User: This site on a DUF488 family protein from Mycobacterium poses a mixed problem: greasy helix faces that want to be buried, beside a loop crowded with charges of both signs. A binder has to satisfy both at once. The structures and the outcomes we discuss all come from a structure prediction model, and no experiment has checked them.
The target sequence is: MELNVCRLLARRYQKRLEALTFAPGGRSYPRFMAKTRIRVARVYEDPTSDDGQRILVDRVWPRGFRKDDPRVGIWCKDVAPSKQLRDWYGHKPERFDEFAARYTEELAGSEALAELRKLAKAGPLTLVTATRDVDISQAAVLAKLLRGRP
The starting 92-residue minibinder is: SEQLKELKNALILIIAFAKKEAEDVIFVYQFQRKQVEKNYDDYDDDGYFTDRDYEEQQKRIMSEEELKKIIKNIKKEAIKDILIVLIAFLLQ

Folding the sequences together gives this model.
Amino acid sequence: MELNVCRLLARRYQKRLEALTFAPGGRSYPRFMAKTRIRVARVYEDPTSDDGQRILVDRVWPRGFRKDDPRVGIWCKDVAPSKQLRDWYGHKPERFDEFAARYTEELAGSEALAELRKLAKAGPLTLVTATRDVDISQAAVLAKLLRGRP
Amino acid sequence: SEQLKELKNALILIIAFAKKEAEDVIFVYQFQRKQVEKNYDDYDDDGYFTDRDYEEQQKRIMSEEELKKIIKNIKKEAIKDILIVLIAFLLQ
Repeated sequence: MELNVCRLLARRYQKRLEALTFAPGGRSYPRFMAKTRIRVARVYEDPTSDDGQRILVDRVWPRGFRKDDPRVGIWCKDVAPSKQLRDWYGHKPERFDEFAARYTEELAGSEALAELRKLAKAGPLTLVTATRDVDISQAAVLAKLLRGRP
Repeated sequence: SEQLKELKNALILIIAFAKKEAEDVIFVYQFQRKQVEKNYDDYDDDGYFTDRDYEEQQKRIMSEEELKKIIKNIKKEAIKDILIVLIAFLLQ
């Protein structure tokens, strides 16, 4: 018998299990293929099949959106930056690096961040924000934290 | 024997995958419900989340019925593969 069904299925399940349990920063190529895919989107963008779970990471509900709008997803306000930090930042590009550092410090020991990490391991995750400049938003900082270390 | 070791390893991995998949789905279910409960008690700039807002958010998350269906399917796939490896082992 040149093919062993037990070995074949064990190899398949080993790969499937690794895809489900891949740890950040451990291996270079499984991240890309794993269920830890993290996307960032504006709340105005229509959902796609690749989004997985959409999580609103703004502290304040997006203006003009009905509570049942599918574009918003699940609101996780506890992971958003403090009001003080957000007000200081004002989305000024020159302040982004300091904002990211201070926001990361606010998230130290955060249960909300820990839950997002578990959610990201459970499947694809899309962080949603009403912020105009997504690349300098809290969602971008969170995505970087969830994909690995800065 | 080598054949028995291969069977045991396949069964361990099939079960481990099914357990992990089920745990992940249960966590998603619990997370979604927890967030909706938190949001119902919260206050925003436009006022309170009403009972209607709560009910509408409940419709958008995984229901207990959906969870049960997903868990049943996870078990069904695992049992199918367990039977496949057991039959292959016995036919050797």
How does the starting design sit on the target?

Reply: In the predicted complex, the binder's long helix 1 does most of the work. L7, A10, L13, I14, F17, F27 and F31 line its greasy side, while K34 and K38 pair with target acids. Helix 2 lies by the charged loop around target K67 and D68, and helix 3 adds contacts near target V5, C6 and L9.

User: Start in the middle of helix 1. Quick sanity check on F31Q: gain, loss, or wash?

Reply: Loss, by prediction. F31 sits against target I55, E115 and L119. With Q31 the model no longer places the binder confidently, so there are no new contacts to read. A likely reason is that a polar amide is a poor substitute for an aromatic ring on a largely greasy patch. The starting design stays the incumbent.

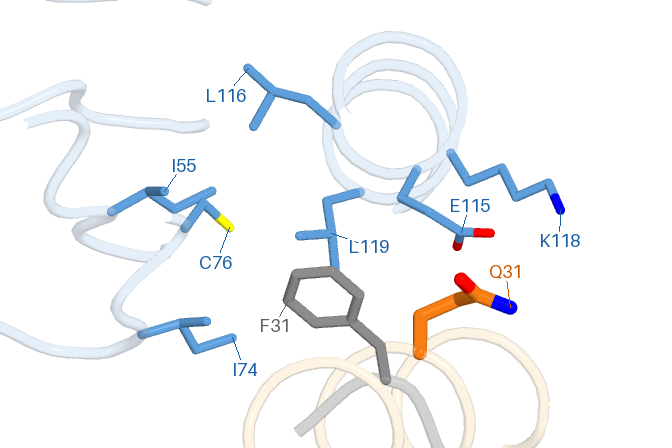
Close-up of F31Q with target residues I55, I74, C76, E115, L116, K118 and L119; the old side chain is gray, the new one orange and the target's residues blue. Dashes in these pictures mark polar contacts in a single prediction; the text follows the consensus of the predictions, so the two can differ.

User: Now helix 2, beside the charged loop. Is E56K a gain-of-affinity substitution?

Reply: Yes, predicted affinity improves. E56 lies against target D68, acid beside acid. K56 touches both D68 and K67, though it now has target R66 nearby as a like charge. The probable benefit is relief of the clash with D68, at a smaller cost near R66. This mutant becomes the incumbent, so K56 is carried forward.

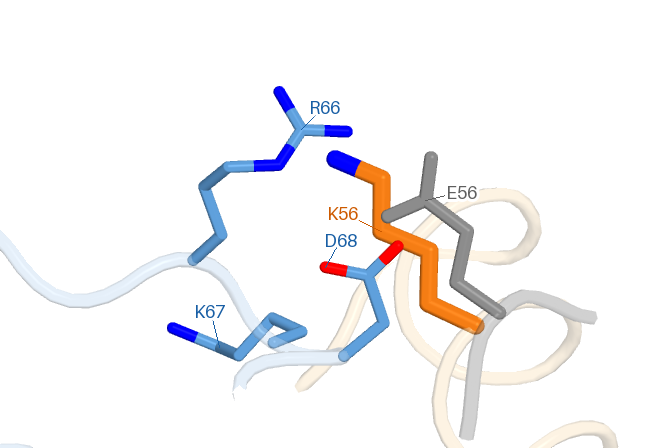
Close-up of E56K with target residues R66, K67 and D68.

User: Next, a double mutant, with one change in helix 1 and one in helix 2. Gain, loss or no change from K20L plus Q57K?

Reply: A loss, according to the model. K20 lies along target L20, whereas L20 on the binder only grazes target L17. Q57's side chain hydrogen-bonds to the backbone of target K67, and K57 gives that up for a faint touch on D68. Losing that bond, and adding positive charge near R66 and K67, may hurt, but the pair can't be separated. The incumbent stays.

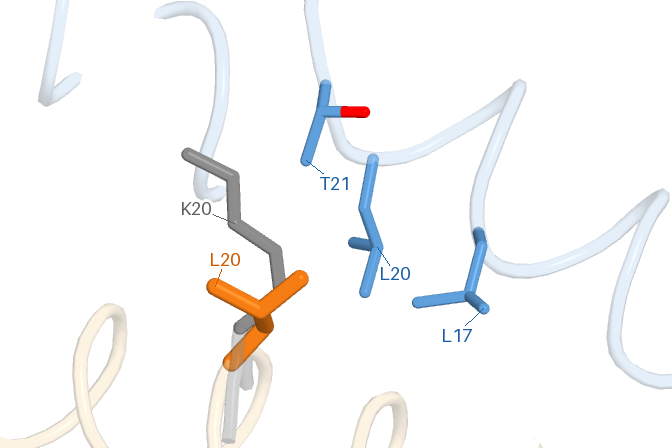
Close-up of K20L with target residues L17, L20 and T21.

User: Further along helix 1, quick sanity check on D24S: gain, loss, or wash?

Reply: Loss, as predicted. D24 rests against target A122, and S24 still does. The listed contacts don't explain the drop, so I'd leave the cause open. The incumbent keeps D24.

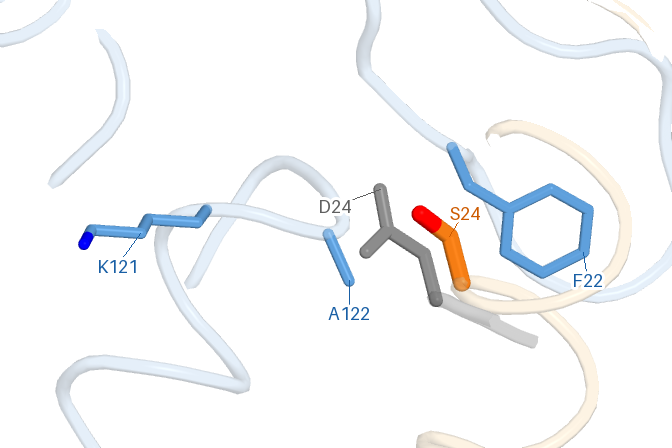
Close-up of D24S with target residues F22, K121 and A122.

User: Same position, much bigger side chain. Is D24F a gain-of-affinity substitution?

Reply: No, it is predicted to reduce affinity, and by a lot. The contact with target A122 goes, along with any confident placement of the binder. A bulky ring is probably too large for this spot. The incumbent is unchanged.

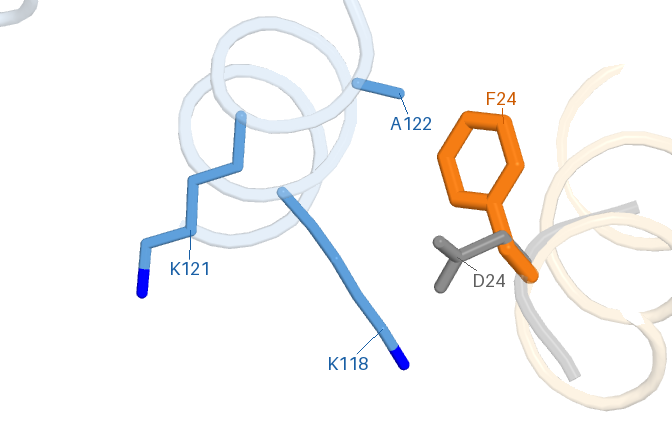
Close-up of D24F with target residues K118, K121 and A122.

User: Over to helix 3. Gain, loss or no change from V85L?

Reply: No real change in the prediction. V85 touches target C6 and L9; L85 keeps both and reaches V5 as well. The extra greasy contact seems to buy nothing overall. V85 remains in the incumbent.

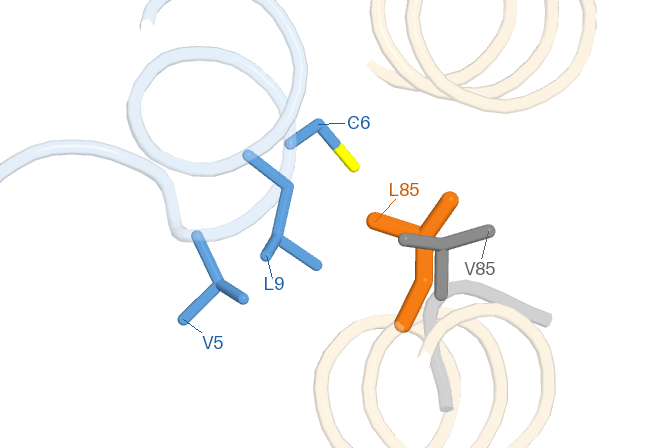
Close-up of V85L with target residues V5, C6 and L9.

User: Another double mutant: one mutation near the end of helix 1, one in helix 3. Quick sanity check on N39D plus A88P: gain, loss, or wash?

Reply: Loss, in the model's view. N39's side chain hydrogen-bonds to the backbone of target W75 and lies against that residue. D39 keeps the packing but loses the bond. A88 rests on target V5, while P88 merely brushes E2. Proline also tends to disrupt helices, so either mutation could be to blame. Neither is carried forward.

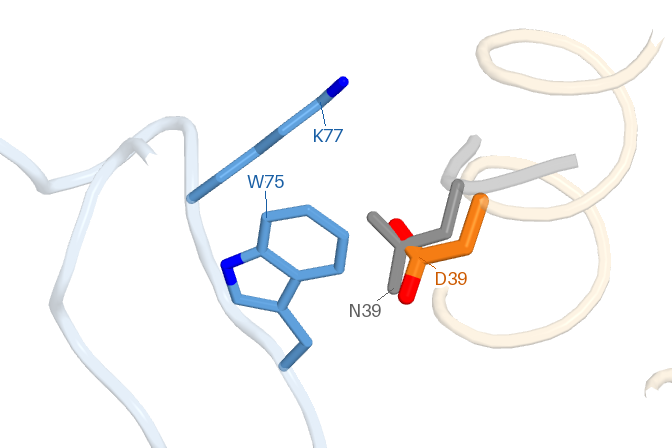
Close-up of N39D with target residues W75 and K77.

User: Back to position 24, keeping the charge but adding length. Is D24E a gain-of-affinity substitution?

Reply: No, the prediction is reduced affinity. E24 leaves target A122 and lies against target L20 instead. Putting a charged side chain on a greasy leucine is a plausible cost. The incumbent still has D24.

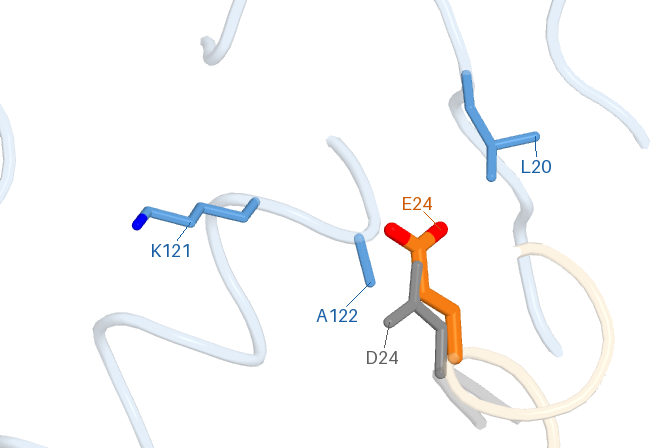
Close-up of D24E with target residues L20, K121 and A122.

User: The same kind of lengthening in helix 2: gain, loss or no change from D53E?

Reply: A predicted loss. Both D53 and E53 lie against target K67, so the direct contact survives. Elsewhere, K56 gains a salt bridge with D68, while K34 loses one with E111 and R60 loses a hydrogen bond to the backbone of K67. The small change in length may disturb the surroundings, but the contacts don't settle it. D53 stays in the incumbent.

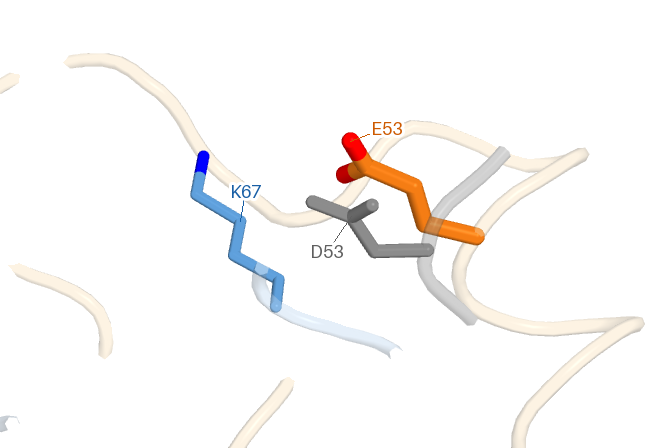
Close-up of D53E with target residue K67, the old binder laid onto the new pose.

User: At the end of helix 2, quick sanity check on R60K: gain, loss, or wash?

Reply: Wash, by prediction. R60 hydrogen-bonds to the backbone of target K67 and G73 and rests against D68 and G73. K60 does all of the same. Both side chains are long and positively charged, which fits the even result. R60 stays in the incumbent.

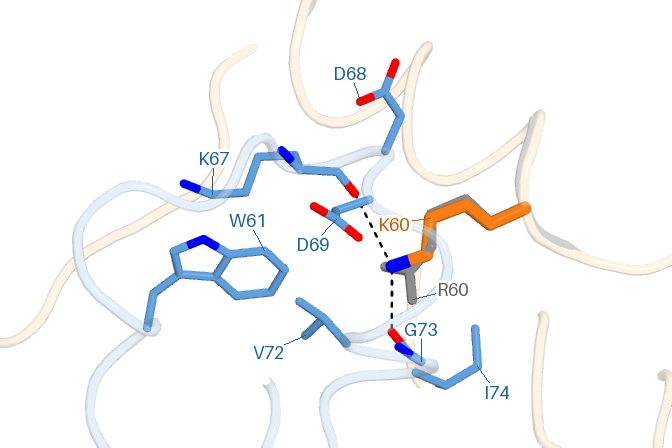
Close-up of R60K with target residues W61, K67, D68, D69, V72, G73 and I74.

User: Now two aromatics in helix 1, one near each end. Is L7Y plus N39W a gain-of-affinity mutant?

Reply: No, predicted affinity falls. L7 only grazes target C6; Y7 sits more firmly on L3 and C6. W39 covers target W61 and W75 but loses N39's hydrogen bond to the W75 backbone. Meanwhile A10 and V85 lose their contacts with C6, and V85 also leaves L9. More aromatic surface doesn't appear to repay those losses, though the two mutations can't be told apart. The incumbent holds.

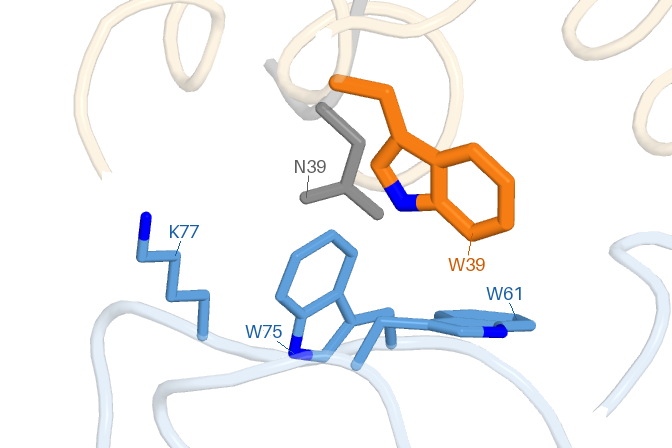
Close-up of N39W with target residues W61, W75 and K77.

User: Mid helix 1 again, trimming a side chain. Gain, loss or no change from V28A?

Reply: Loss, the model predicts. V28 lightly touches target Q53, L119 and A122, while A28 grazes only L119 and the whole pose shifts. The likely cost is lost greasy surface. V28 stays in the incumbent.

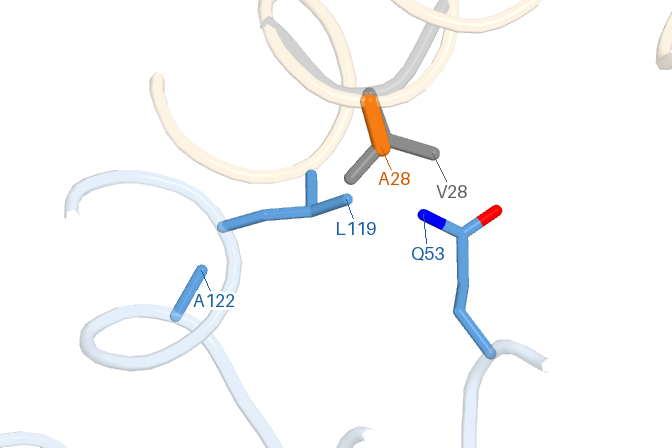
Close-up of V28A with target residues Q53, L119 and A122.

User: A double mutant with one mutation in helix 1 and one in helix 3. Quick sanity check on L13Y plus I70L: gain, loss, or wash?

Reply: Wash, as predicted. L13 lies on target A10 and Q14; Y13 on the binder keeps both and adds target Y13. Position 70 has no steady contact with the target before or after. The larger ring seems to be tolerated without paying off. The incumbent is unchanged.

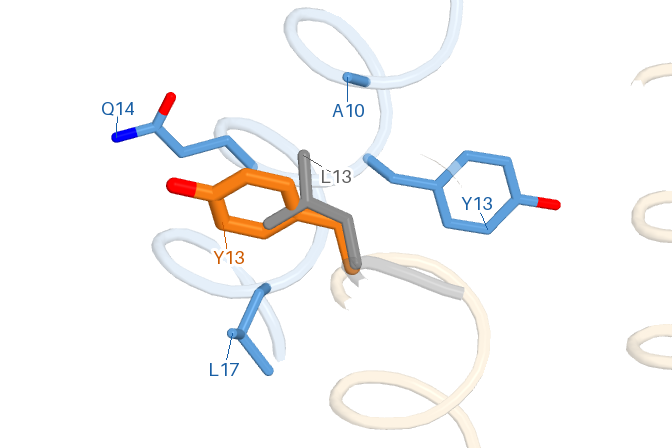
Close-up of L13Y with target residues A10, Y13, Q14 and L17.

User: Two greasy-for-greasy swaps in helix 1. Is I14L plus F31L a gain-of-affinity mutant?

Reply: No, predicted affinity drops sharply. I14 rests on target Y13, and F31 on I55, E115 and L119; in the mutant, neither site is placed with confidence. L31 is still greasy but lacks the ring, so F31's shape may matter as well as its greasiness. I14L could share the blame. The incumbent keeps both originals.

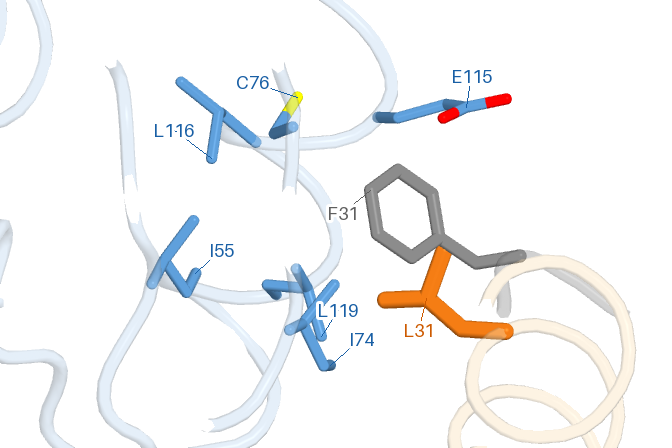
Close-up of F31L with target residues I55, I74, C76, E115, L116 and L119.

User: Next, an acid shortened in helix 1 and a charge removed in helix 2. Gain, loss or no change from E6D plus R60F?

Reply: No clear change is predicted. D6 keeps E6's salt bridge with target R7 and adds a hydrogen bond to N4. F60 gives up R60's backbone hydrogen bonds to K67 and G73, lying instead on D68, D69 and P70. K34 also loses its salt bridge with E111. The gains and losses may cancel, but the pair hides each share. Neither mutation is kept.

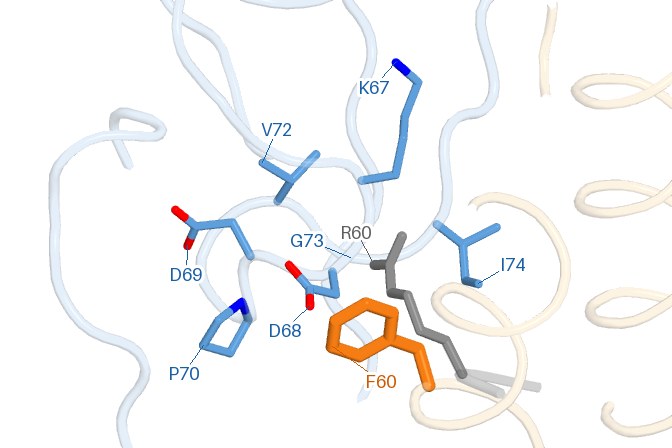
Close-up of R60F with target residues K67, D68, D69, P70, V72, G73 and I74.

User: Two polar replacements on helix 1's greasy side. Quick sanity check on L13N plus F31R: gain, loss, or wash?

Reply: Loss, and a large one in the prediction. L13's contacts with target A10 and Q14, and F31's with I55, E115 and L119, give way to a pose the model can't place with confidence. Polar groups probably suit these greasy surfaces badly, and R31 adds a charge. The incumbent stays.

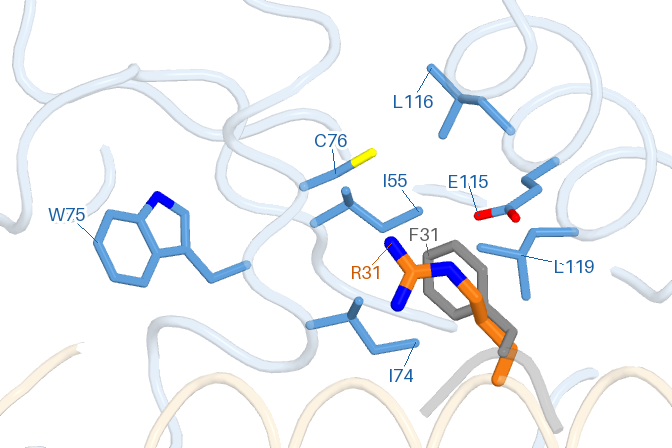
Close-up of F31R with target residues I55, I74, W75, C76, E115, L116 and L119.

User: Position 85 once more, this time smaller. Is V85A a gain-of-affinity substitution?

Reply: Yes, affinity is predicted to improve. V85 sits on target C6 and L9, and A85 just skims them. D81 now reaches L9, I84 leaves it, and D42 forms a salt bridge with K77. A smaller side chain may let this helix settle better, but the contacts alone don't prove it. This mutant is the new incumbent, carrying K56 and A85.

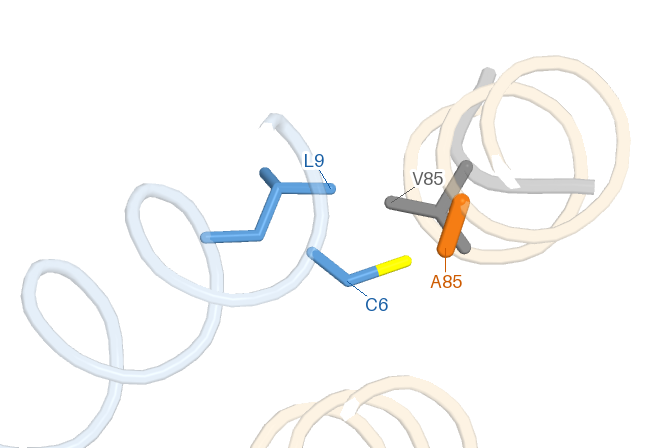
Close-up of V85A with target residues C6 and L9.

User: Two neighbours in helix 1, on top of that. Gain, loss or no change from D24N plus F27I?

Reply: Gain, by prediction. N24 stays against target A122 and adds a side-chain hydrogen bond to its backbone. I27 trades F27's contacts with E115, K118 and L119 for K118 and A122. Nearby, V28 rests on Q53, F31 reaches L116, and Q35 hydrogen-bonds to E115. The new bond at position 24 is a plausible help, but the two mutations share the credit. Both enter the incumbent.

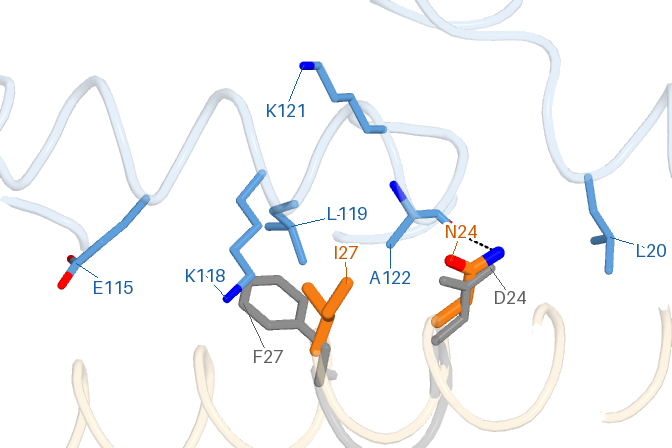
Close-up of F27I and D24N with target residues L20, E115, K118, L119, K121 and A122.

User: Which design comes out best overall, and what does it teach about this target?

Reply: The last mutant does. It carries D24N, F27I, E56K and V85A, and is predicted to be far better than the start.
The best design is: SEQLKELKNALILIIAFAKKEAENVIIVYQFQRKQVEKNYDDYDDDGYFTDRDYEKQQKRIMSEEELKKIIKNIKKEAIKDILIALIAFLLQ

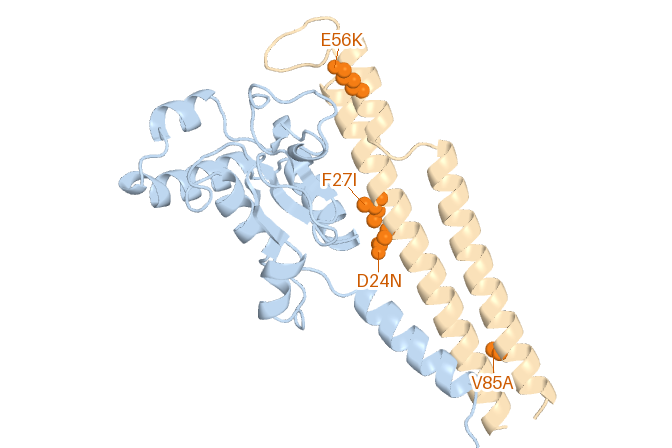
The whole final complex, with the target pale blue, the binder pale orange and the side chains that differ from the start as orange spheres.

User: So what does this target want from a binder?

Reply: The predictions favor a greasy, well-fitted helix 1. Keep F at 31, against target I55, C76, E115, L116 and L119: Q alone fails, and L and R fail in double mutants. Keep V28 over A. L13 can become Y without clear harm, while N was tried only alongside F31R.

Position 24 is fussy. S, E and especially F do worse than D beside target A122, while N does well together with F27I, so N24 is best treated as part of that pair.

At position 39, N's hydrogen bond to the W75 backbone looks worth keeping, since D and W both lose it, though each came with a second mutation. Q57's bond to the K67 backbone deserves the same care, with the same doubt.

Near target D68, avoid an acid at 56 and favor K. Keep D at 53, beside K67. Position 60 is forgiving: K matches R, and F draws level when paired with E6D. On helix 3, small A at 85 is favored over V, and larger L adds nothing.

In short, the model favors a greasy core on helix 1, side chains that hydrogen-bond to the target's exposed backbone, and charges opposite to their neighbours. It warns against polar groups at 31, bulk at 24, and extra contacts added for their own sake.